Researcher: The target is bacterial large ribosomal subunit protein bL21: MYAIIKTGGKQYCVEEGKQITIEKLPIAENGEVAFDQVLMVSGDTVKIGQPFVEGAKVTAKVLEHGKDKKIRIFKYKAKSNYRRRQGHRQPFTKVQIEKIEG

The starting nanobody, numbered sequentially along its chain, is: QVQLVETGGGLVQPGGSLRLSCTASGFKSDYYYDHWVRQAPGKGLEWLSGIGGDAKPPFYADSVKGRFTISRDNAKNTLYLQMNSLQPDDTAVYFCAKVAYETEDTSQLYWGQGTQVTVSS

Predicted starting complex, target first:
């Protein structure tokens, strides 16, 4: 079972339990988020959105935030000058998909 | 450029058959989920059939099971829909749709332009 979600102007193919790295969200670590812009839900049958599947949502847990989504080591509290230089990197949020409803 | 092009639509009498083709080009990923979807006049999209990327069996909506057969020829980058026992309420624009990975993190749902199938006496 998978779903196609749209967030931050990009699309993601997600499954329950999968971790994905997406555009940064304003949700604290360990917070929950729901994605309601669901383009498709593919399970035993398939539901196609026009543009979104009505009533579908994907819930996820925020694991961490960072900059430069290819870096596995996240910054802890850093000096302000260092942060200004890193402010040009791509912010990201890593989430774990908990449930696909649709 | 990524393209999906459907062909094989047309006018057919009730009880007749058609085979639709969808040729894909410009995709960089070898991992795909392929689907056939139709839209009847004045209605929303109706999913018909799908094939996964890993040798999993194809699957069908109840409304077409036993009449329609999806298949894929990876050497030709072509998806097929064999439609038998067509009835007037099968009249629709038929689309192929492909879910393909763009990067390790992102994927995209692609659509063809559609091909018209008309079932009429």
């Amino acid at each position: 079972m998978y779903a196609i979600i749209k967030t931050g102007g990009k699309q993601y193919c997600v499954e329950e339990g999968k971790q994905i790295t997406i555009e940064k969200l304003p949700i604290a670590e360990n917070g929950e988020v729901a994605f309601d812009q669901v383009l498709m839900v593919s399970g035993d049958t398939v539901k196609i959105g026009q543009p979104f599947v009505e009533g579908a949502k994907v819930t996820a847990k925020v694991l961490e935030h960072g900059k430069d989504k290819k870096i596995r080591i996240f910054k802890y509290k850093a000096k302000s000058n260092y942060r200004r230089r890193q402010g040009h990197r791509q912010p990201f949020t890593k989430v774990q998909i908990e449930k696909i409803e649709g | 450029q990524v393209q999906l092009v459907e062909t094989g639509g047309g006018l057919v009498q009730p009880g007749g058959s058609l085979r639709l083709s969808c040729t894909a080009s410009g995709f960089k990923s070898d991992y795909y989920y392929d689907h056939w979807v139709r839209q009847a006049p004045g209605k929303g999209l109706e999913w018909l059939s799908g094939i996964g990327g890993d040798a999993k069996p194809p699957f069908y909506a109840d409304s077409v099971k036993g009449r329609f057969t999806i298949s894929r020829d990876n050497a030709k980058n072509t998806l097929y829909l064999q439609m038998n026992s067509l009835q007037p309420d099968d009249t629709a624009v038929y689309f192929c749709a492909k879910v393909a990975y763009e990067t390790e993190d992102t994927s995209q749902l692609y659509w063809g332009q559609g091909t018209q199938v008309t079932v009429s006496s």

Modeller: All structures and outcomes here come from computation, not measurement.

Researcher: The first round changes the binder's CDR3 with Val99→Leu + Tyr101→Glu + Asp105→Gly. Val99 rests on target Ile4, Tyr101 has no steady partner, and Asp105 grazes target Tyr12 and Thr21. What happens?

Modeller: It ranks worse than the starting design, our baseline. No reliable pose emerges, and the three changes cannot be judged separately.

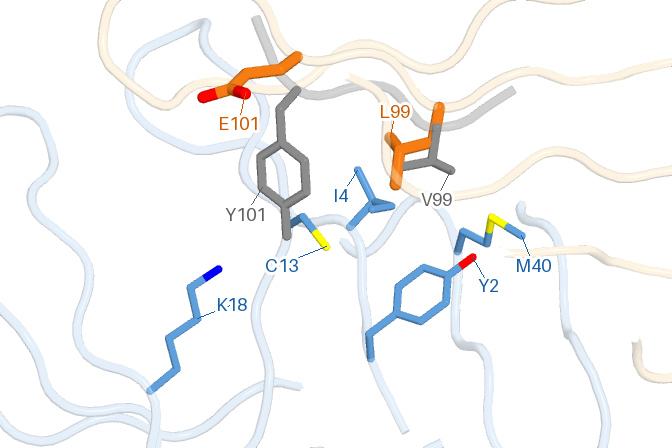
Val99→Leu and Tyr101→Glu near target Ile4, Cys13 and Met40, with old side chains gray, new ones orange and target residues blue. The close-ups each come from a single predicted structure, whose polar contacts are dashed; the discussion ignores those that don't recur across predictions.

Researcher: What about Thr106→Leu? This CDR3 threonine lies against target Lys10 and Tyr12.

Modeller: Predicted affinity falls sharply, and the binder cannot be placed with confidence. A larger, wholly nonpolar side chain may suit this spot on the target strand poorly.

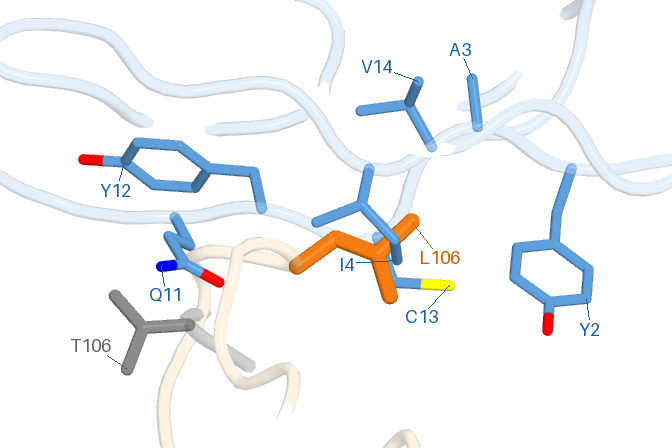
Thr106→Leu, overlaid on the baseline pose, near target Gln11 and Tyr12.

Researcher: In CDR1, His35 hydrogen-bonds to target Tyr2 and touches target Met40. How does His35→Tyr fare?

Modeller: It comes out far behind in the prediction, without a dependable pose. Tyrosine is longer and lacks histidine's ring nitrogens, so it probably cannot offer the same bond in the same space.

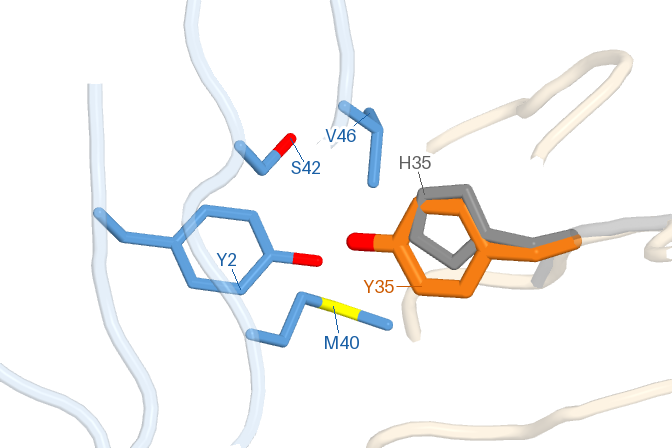
His35→Tyr, overlaid on the baseline pose, near target Tyr2 and Met40.

Researcher: And His35→Trp, replacing that same partner of target Tyr2 and Met40?

Modeller: That ranks far worse, and its placement is uncertain. Tryptophan does have a ring nitrogen, so the two replacements together suggest limited room for a bigger ring.

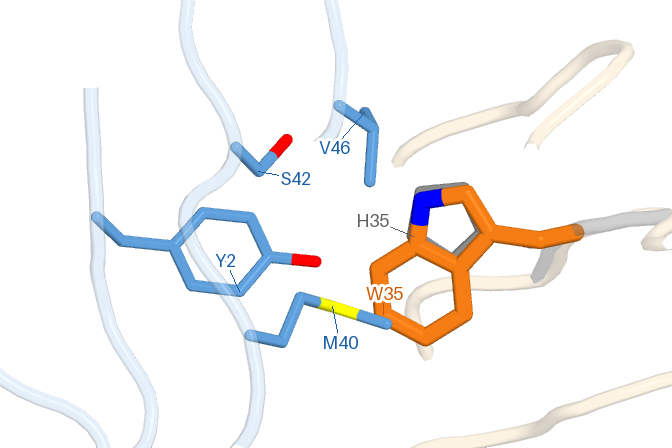
His35→Trp, overlaid on the baseline pose, near target Tyr2, Met40 and Val46.

Researcher: Next is Tyr33→Val + Tyr101→Asp + Leu109→Phe. CDR1's Tyr33 leans on target Tyr2. In CDR3, Tyr101 has no lasting contact, while Leu109 touches target Met40 and bonds through its backbone to target Gln11.

Modeller: The combination is predicted to weaken binding greatly, and gives no trustworthy pose. Valine might fall short of target Tyr2, or phenylalanine might crowd target Met40, but neither effect is isolated.

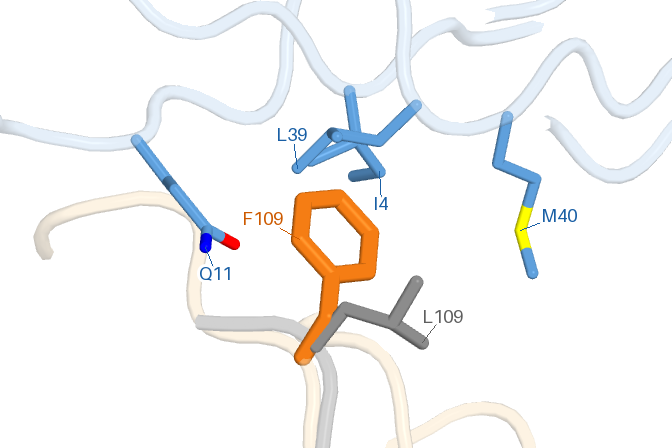
Leu109→Phe, overlaid on the baseline pose, near target Gln11 and Met40.

Researcher: What does Leu109→Asp do alone, where the leucine meets target Gln11 and Met40?

Modeller: It ranks far below the baseline. There is no clear pose to inspect, but putting a charge beside the target's nonpolar Met40 is probably costly, since it must shed water.

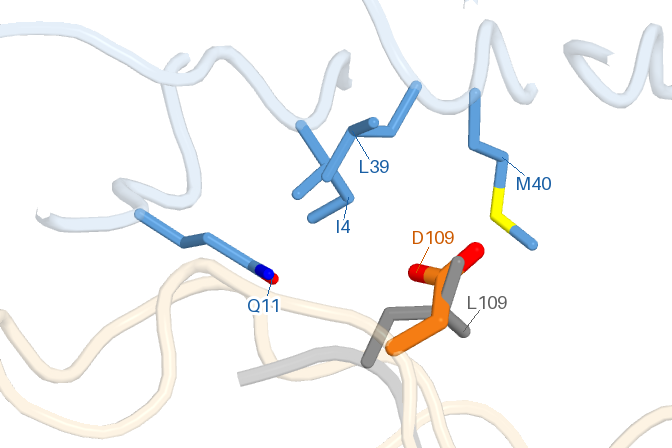
Leu109→Asp, overlaid on the baseline pose, near target Ile4 and Met40.

Researcher: Lys56, in CDR2, makes no consistent contact with the target. What follows from Lys56→Gly?

Modeller: A steep fall in predicted affinity, with no settled pose. The contacts do not explain it, though glycine might loosen the loop.

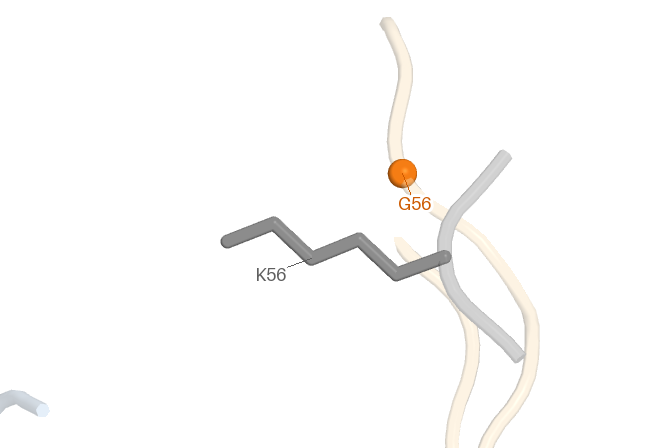
Lys56→Gly, with no target residue close enough to draw.

Researcher: How about Leu109→Ile, at the binder position touching target Met40 and Gln11?

Modeller: It comes out far behind in the prediction and cannot be reliably positioned. Isoleucine matches leucine in size and greasiness but branches nearer the backbone, which suggests that shape matters here as well as nonpolar character.

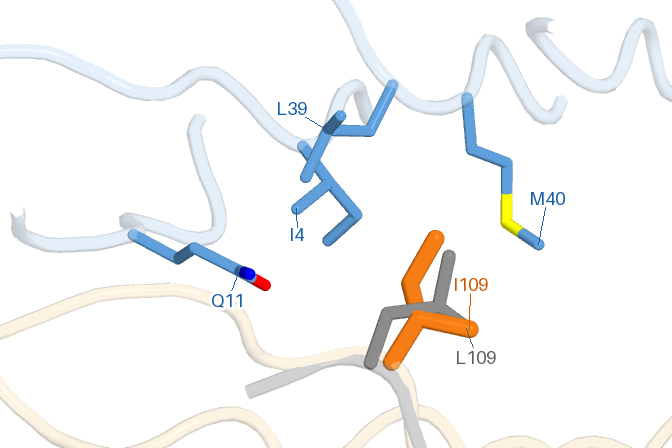
Leu109→Ile, overlaid on the baseline pose, near target Gln11, Leu39 and Met40.

Researcher: Tyr33→Glu replaces the CDR1 ring that rests on target Tyr2. What is the result?

Modeller: Predicted affinity rises, and this becomes the baseline. Glu33 still lies against target Tyr2 and now hydrogen-bonds to it, plausibly because a carboxylate is a good acceptor for the tyrosine hydroxyl. That seems to outweigh the packing lost between binder His35 and target Met40, and between binder Thr106 and target Lys10.

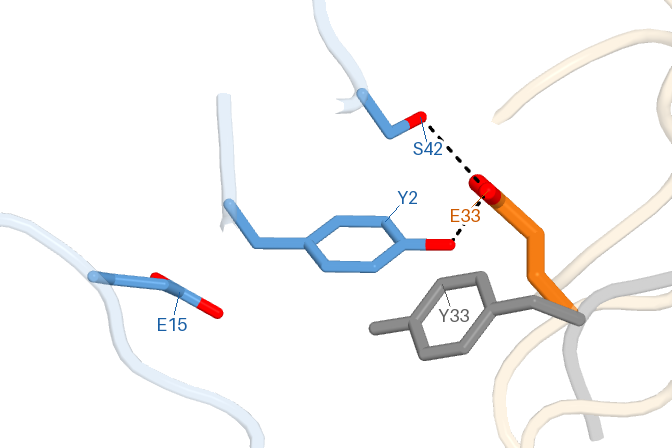
Tyr33→Glu near target Tyr2, Glu15 and Ser42.

Researcher: On that baseline comes Ser107→Val, in CDR3. The serine pairs backbone to backbone with target Gln11.

Modeller: It ranks better and is carried forward. Val107 keeps the backbone bond and nestles against target Ile4, Gln11, Tyr12 and Cys13, while the contacts lost in the previous round return. Valine favors an extended backbone and adds nonpolar surface, both likely to help alongside a target strand.

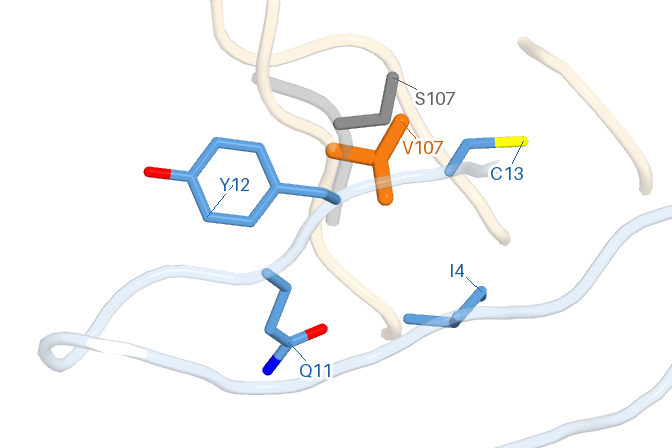
Ser107→Val near target Ile4, Gln11, Tyr12 and Cys13.

Researcher: What of Gly52→Arg, at a CDR2 position with no steady target partner?

Modeller: The ranking is about the same, so the baseline stays. Arg52 finds no stable partner either. Binder His35 gains contact with target Val46, and binder Leu109 with target Met40, while binder Val107 loses target Tyr12.

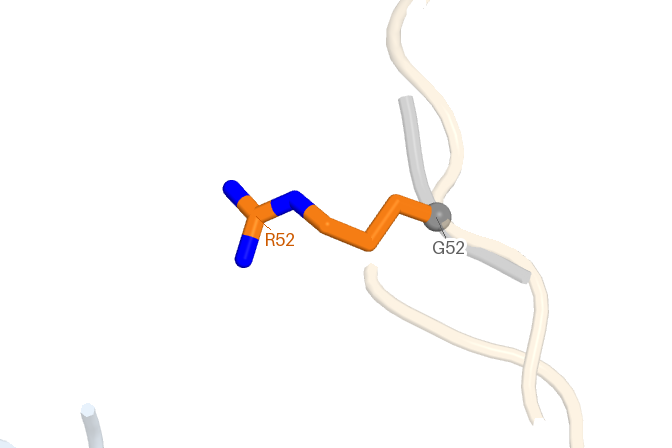
Gly52→Arg, with no target residue near enough to show.

Researcher: And Asp105→Gly alone? This CDR3 aspartate only brushes target Gln11 and Tyr12.

Modeller: Predicted affinity holds about level, and the change is not kept. Gly105 just grazes target Tyr12, so the side chain appears to contribute little in this pose.

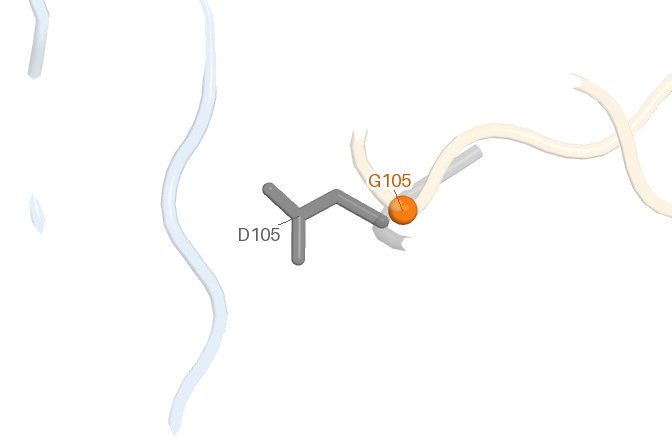
Asp105→Gly, with no target residue within drawing range.

Researcher: Now Tyr32→Val + Val99→Asp + Thr106→Gln. CDR1's Tyr32 touches target Tyr2 and Cys13 and hydrogen-bonds to target Glu15. Binder Val99 sits on target Ile4, and binder Thr106 on target Lys10 and Tyr12.

Modeller: This set ranks far worse. The pose shifts: Val32 retains only target Tyr2, Gln106 only target Tyr12, and Asp99 bonds to target Tyr2 while still against target Ile4. Binder His35 and Val37 lose target Met40 and Ile48, respectively. A charge against isoleucine and the missing tyrosine contacts are both plausible causes.

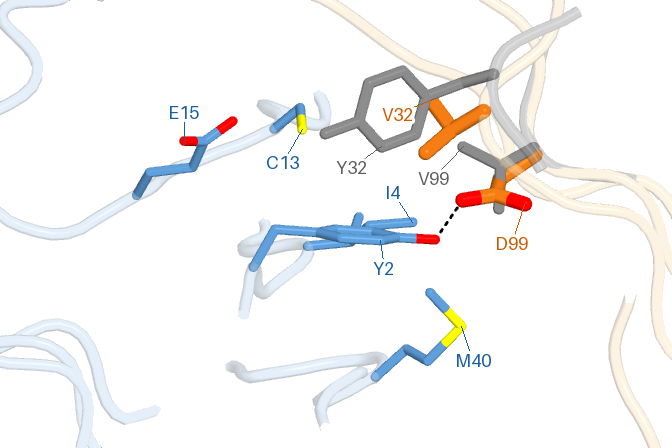
Val99→Asp and Tyr32→Val near target Tyr2, Ile4, Cys13 and Glu15.

Researcher: Asp105→Glu lengthens the binder acid that skims target Gln11 and Tyr12. How does it compare?

Modeller: It roughly ties with the baseline, which stands. Glu105 makes only glancing contact with target Gln11, Tyr12 and Thr21, consistent with a side chain that matters little in this arrangement.

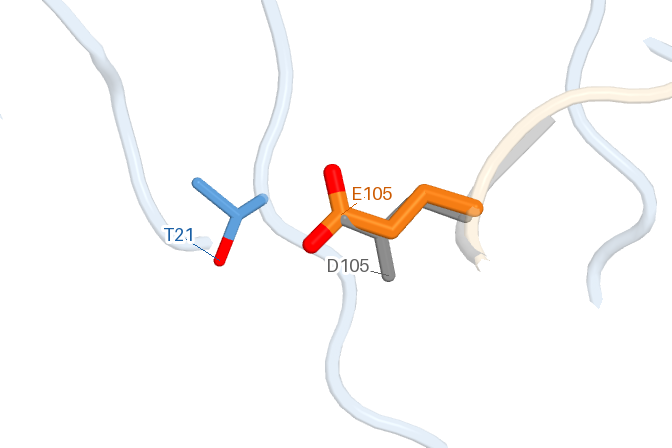
Asp105→Glu near target Thr21.

Researcher: Then Gly52→Arg + Ala55→Asp + Thr106→Gln. Neither CDR2 residue has a regular target contact, and binder Thr106 meets target Lys10 and Tyr12.

Modeller: Together they come out ahead in the prediction, and all three enter the baseline. The pose shifts, and Arg52 hydrogen-bonds to target Ser42 and the backbone of target Gly43. Asp55 has no steady partner, and Gln106 rests on target Tyr12.

Elsewhere, binder Phe59 gains target Asp44, binder Tyr101 reaches target Cys13, and binder Asp105 pairs backbones with that cysteine. Binder Tyr32 lets go of target Tyr2, Cys13 and Glu15. Since arginine alone makes no difference, the gain may depend on the combination and its altered pose.

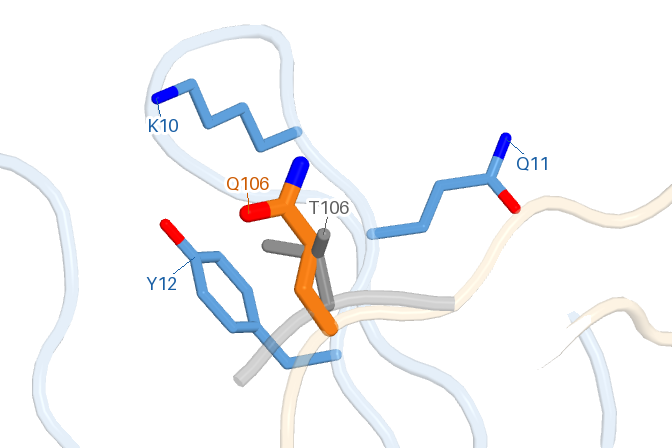
Thr106→Gln near target Lys10, Gln11 and Tyr12.

Researcher: From there, what does Arg52→Phe do? The arginine bonds to target Ser42 and Gly43.

Modeller: It is predicted to weaken binding. Phe52 settles against target Tyr2 instead, while binder Trp47 loses target Thr45 and binder Phe59 loses target Asp44 and Val46. Arginine's long, hydrogen-donating side chain probably helps hold this target loop in a way phenylalanine cannot.

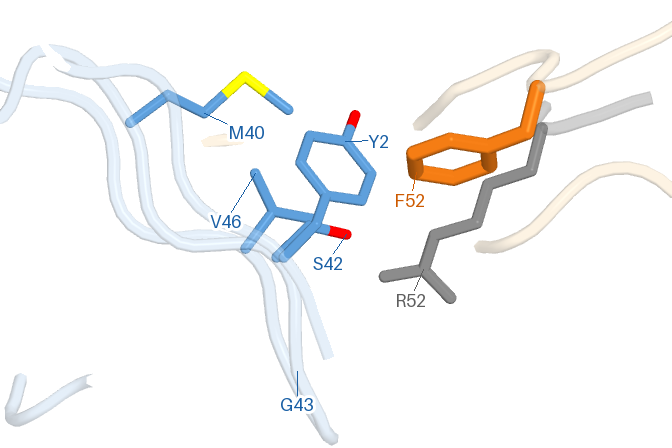
Arg52→Phe near target Tyr2, Ser42 and Gly43.

Researcher: Consider Glu33→Asp + Asp105→Arg + Gln106→Tyr. Glu33 bonds to and leans on target Tyr2, and Gln106 touches target Tyr12. Asp105 has its backbone bond to target Cys13, a salt bridge to target Lys18 and contact with target Ile20.

Modeller: Predicted affinity falls. Asp33 keeps the hydrogen bond but not the packing. Arg105 trades the aspartate's contacts for target Thr21 and a salt bridge to target Asp68. Tyr106 lies against target Lys10 and Tyr12 and bonds to target Glu23. The new interactions apparently do not repay the losses, though no single change can be blamed.

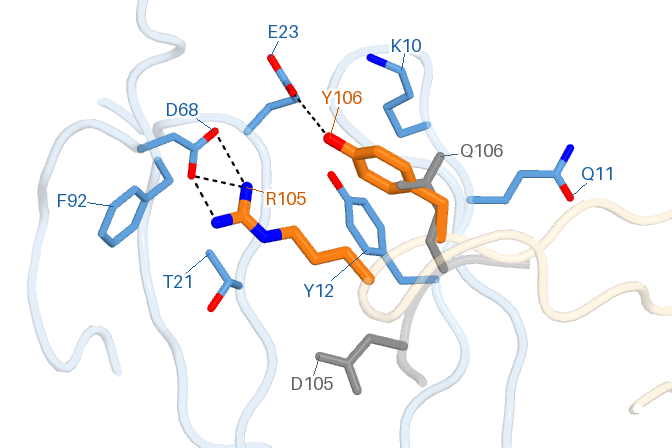
Asp105→Arg and Gln106→Tyr near target Lys10, Tyr12, Thr21, Glu23 and Asp68.

Researcher: And Arg52→Phe + Asp105→Ile + Gln106→Asp? Arg52 holds target Ser42 and Gly43, Asp105 meets target Cys13, Lys18 and Ile20, and Gln106 touches target Tyr12.

Modeller: That ranks worse than the baseline. Phe52 and Asp106 merely brush the target. Ile105 keeps the backbone bond and contacts target Tyr12 and Ile20, but has no salt bridge. Binder Glu33 and Trp47 lose packing with target Tyr2 and Thr45, respectively, and binder Leu45 loses its backbone bond to target Gln50. Arg52→Phe is unfavorable alone, so the effect of the other two is unclear.

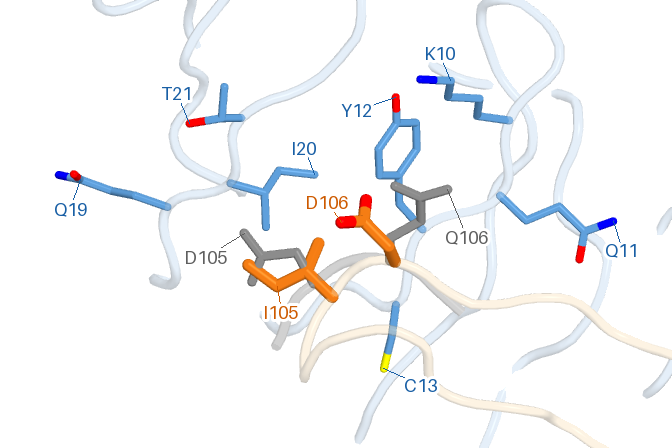
Asp105→Ile and Gln106→Asp near target Gln11, Tyr12, Cys13 and Ile20.

Researcher: Which design is best overall?

Modeller: The one carrying Tyr33→Glu + Gly52→Arg + Ala55→Asp + Thr106→Gln + Ser107→Val. It ranks far better than the start, with a confidently predicted interface: QVQLVETGGGLVQPGGSLRLSCTASGFKSDYYEDHWVRQAPGKGLEWLSGIRGDDKPPFYADSVKGRFTISRDNAKNTLYLQMNSLQPDDTAVYFCAKVAYETEDQVQLYWGQGTQVTVSS

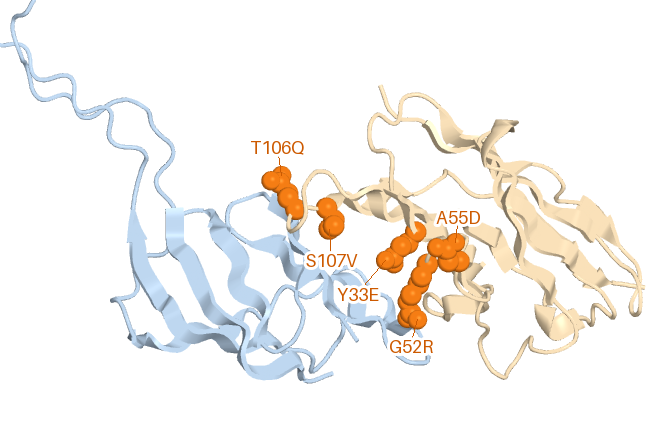
The final complex, with the target pale blue, the binder pale orange and side chains that differ from the start as orange spheres.

Researcher: So what does this target want from a binder?

Modeller: The predictions favor a CDR3 running along a target strand, with backbone bonds from binder position 105 to target Cys13, and from 107 and 109 to target Gln11. Valine at 107 adds nonpolar packing. Position 105 is tolerant in the earlier pose, but its aspartate pairs with target Lys18 in the final one.

They also favor glutamate at binder position 33, bonding to and lying against target Tyr2, and arginine at 52, which reaches target Ser42 and Gly43 when accompanied by binder Asp55 and Gln106. Nonpolar contacts complete the interface: binder His35 and Val99 cover target Met40, and the valine also meets target Ile4. Binder Val37, Leu45 and Trp111 surround target Ile48, and binder Trp47 and Phe59 meet target Val46, though these five are never varied.

The predictions disfavor larger rings at binder position 35, leucine at 106, glycine at 56, phenylalanine replacing Arg52, and swapping Leu109 for aspartate or even isoleucine. Charge or extra bulk at 99 is also suspect, but appears only alongside other changes.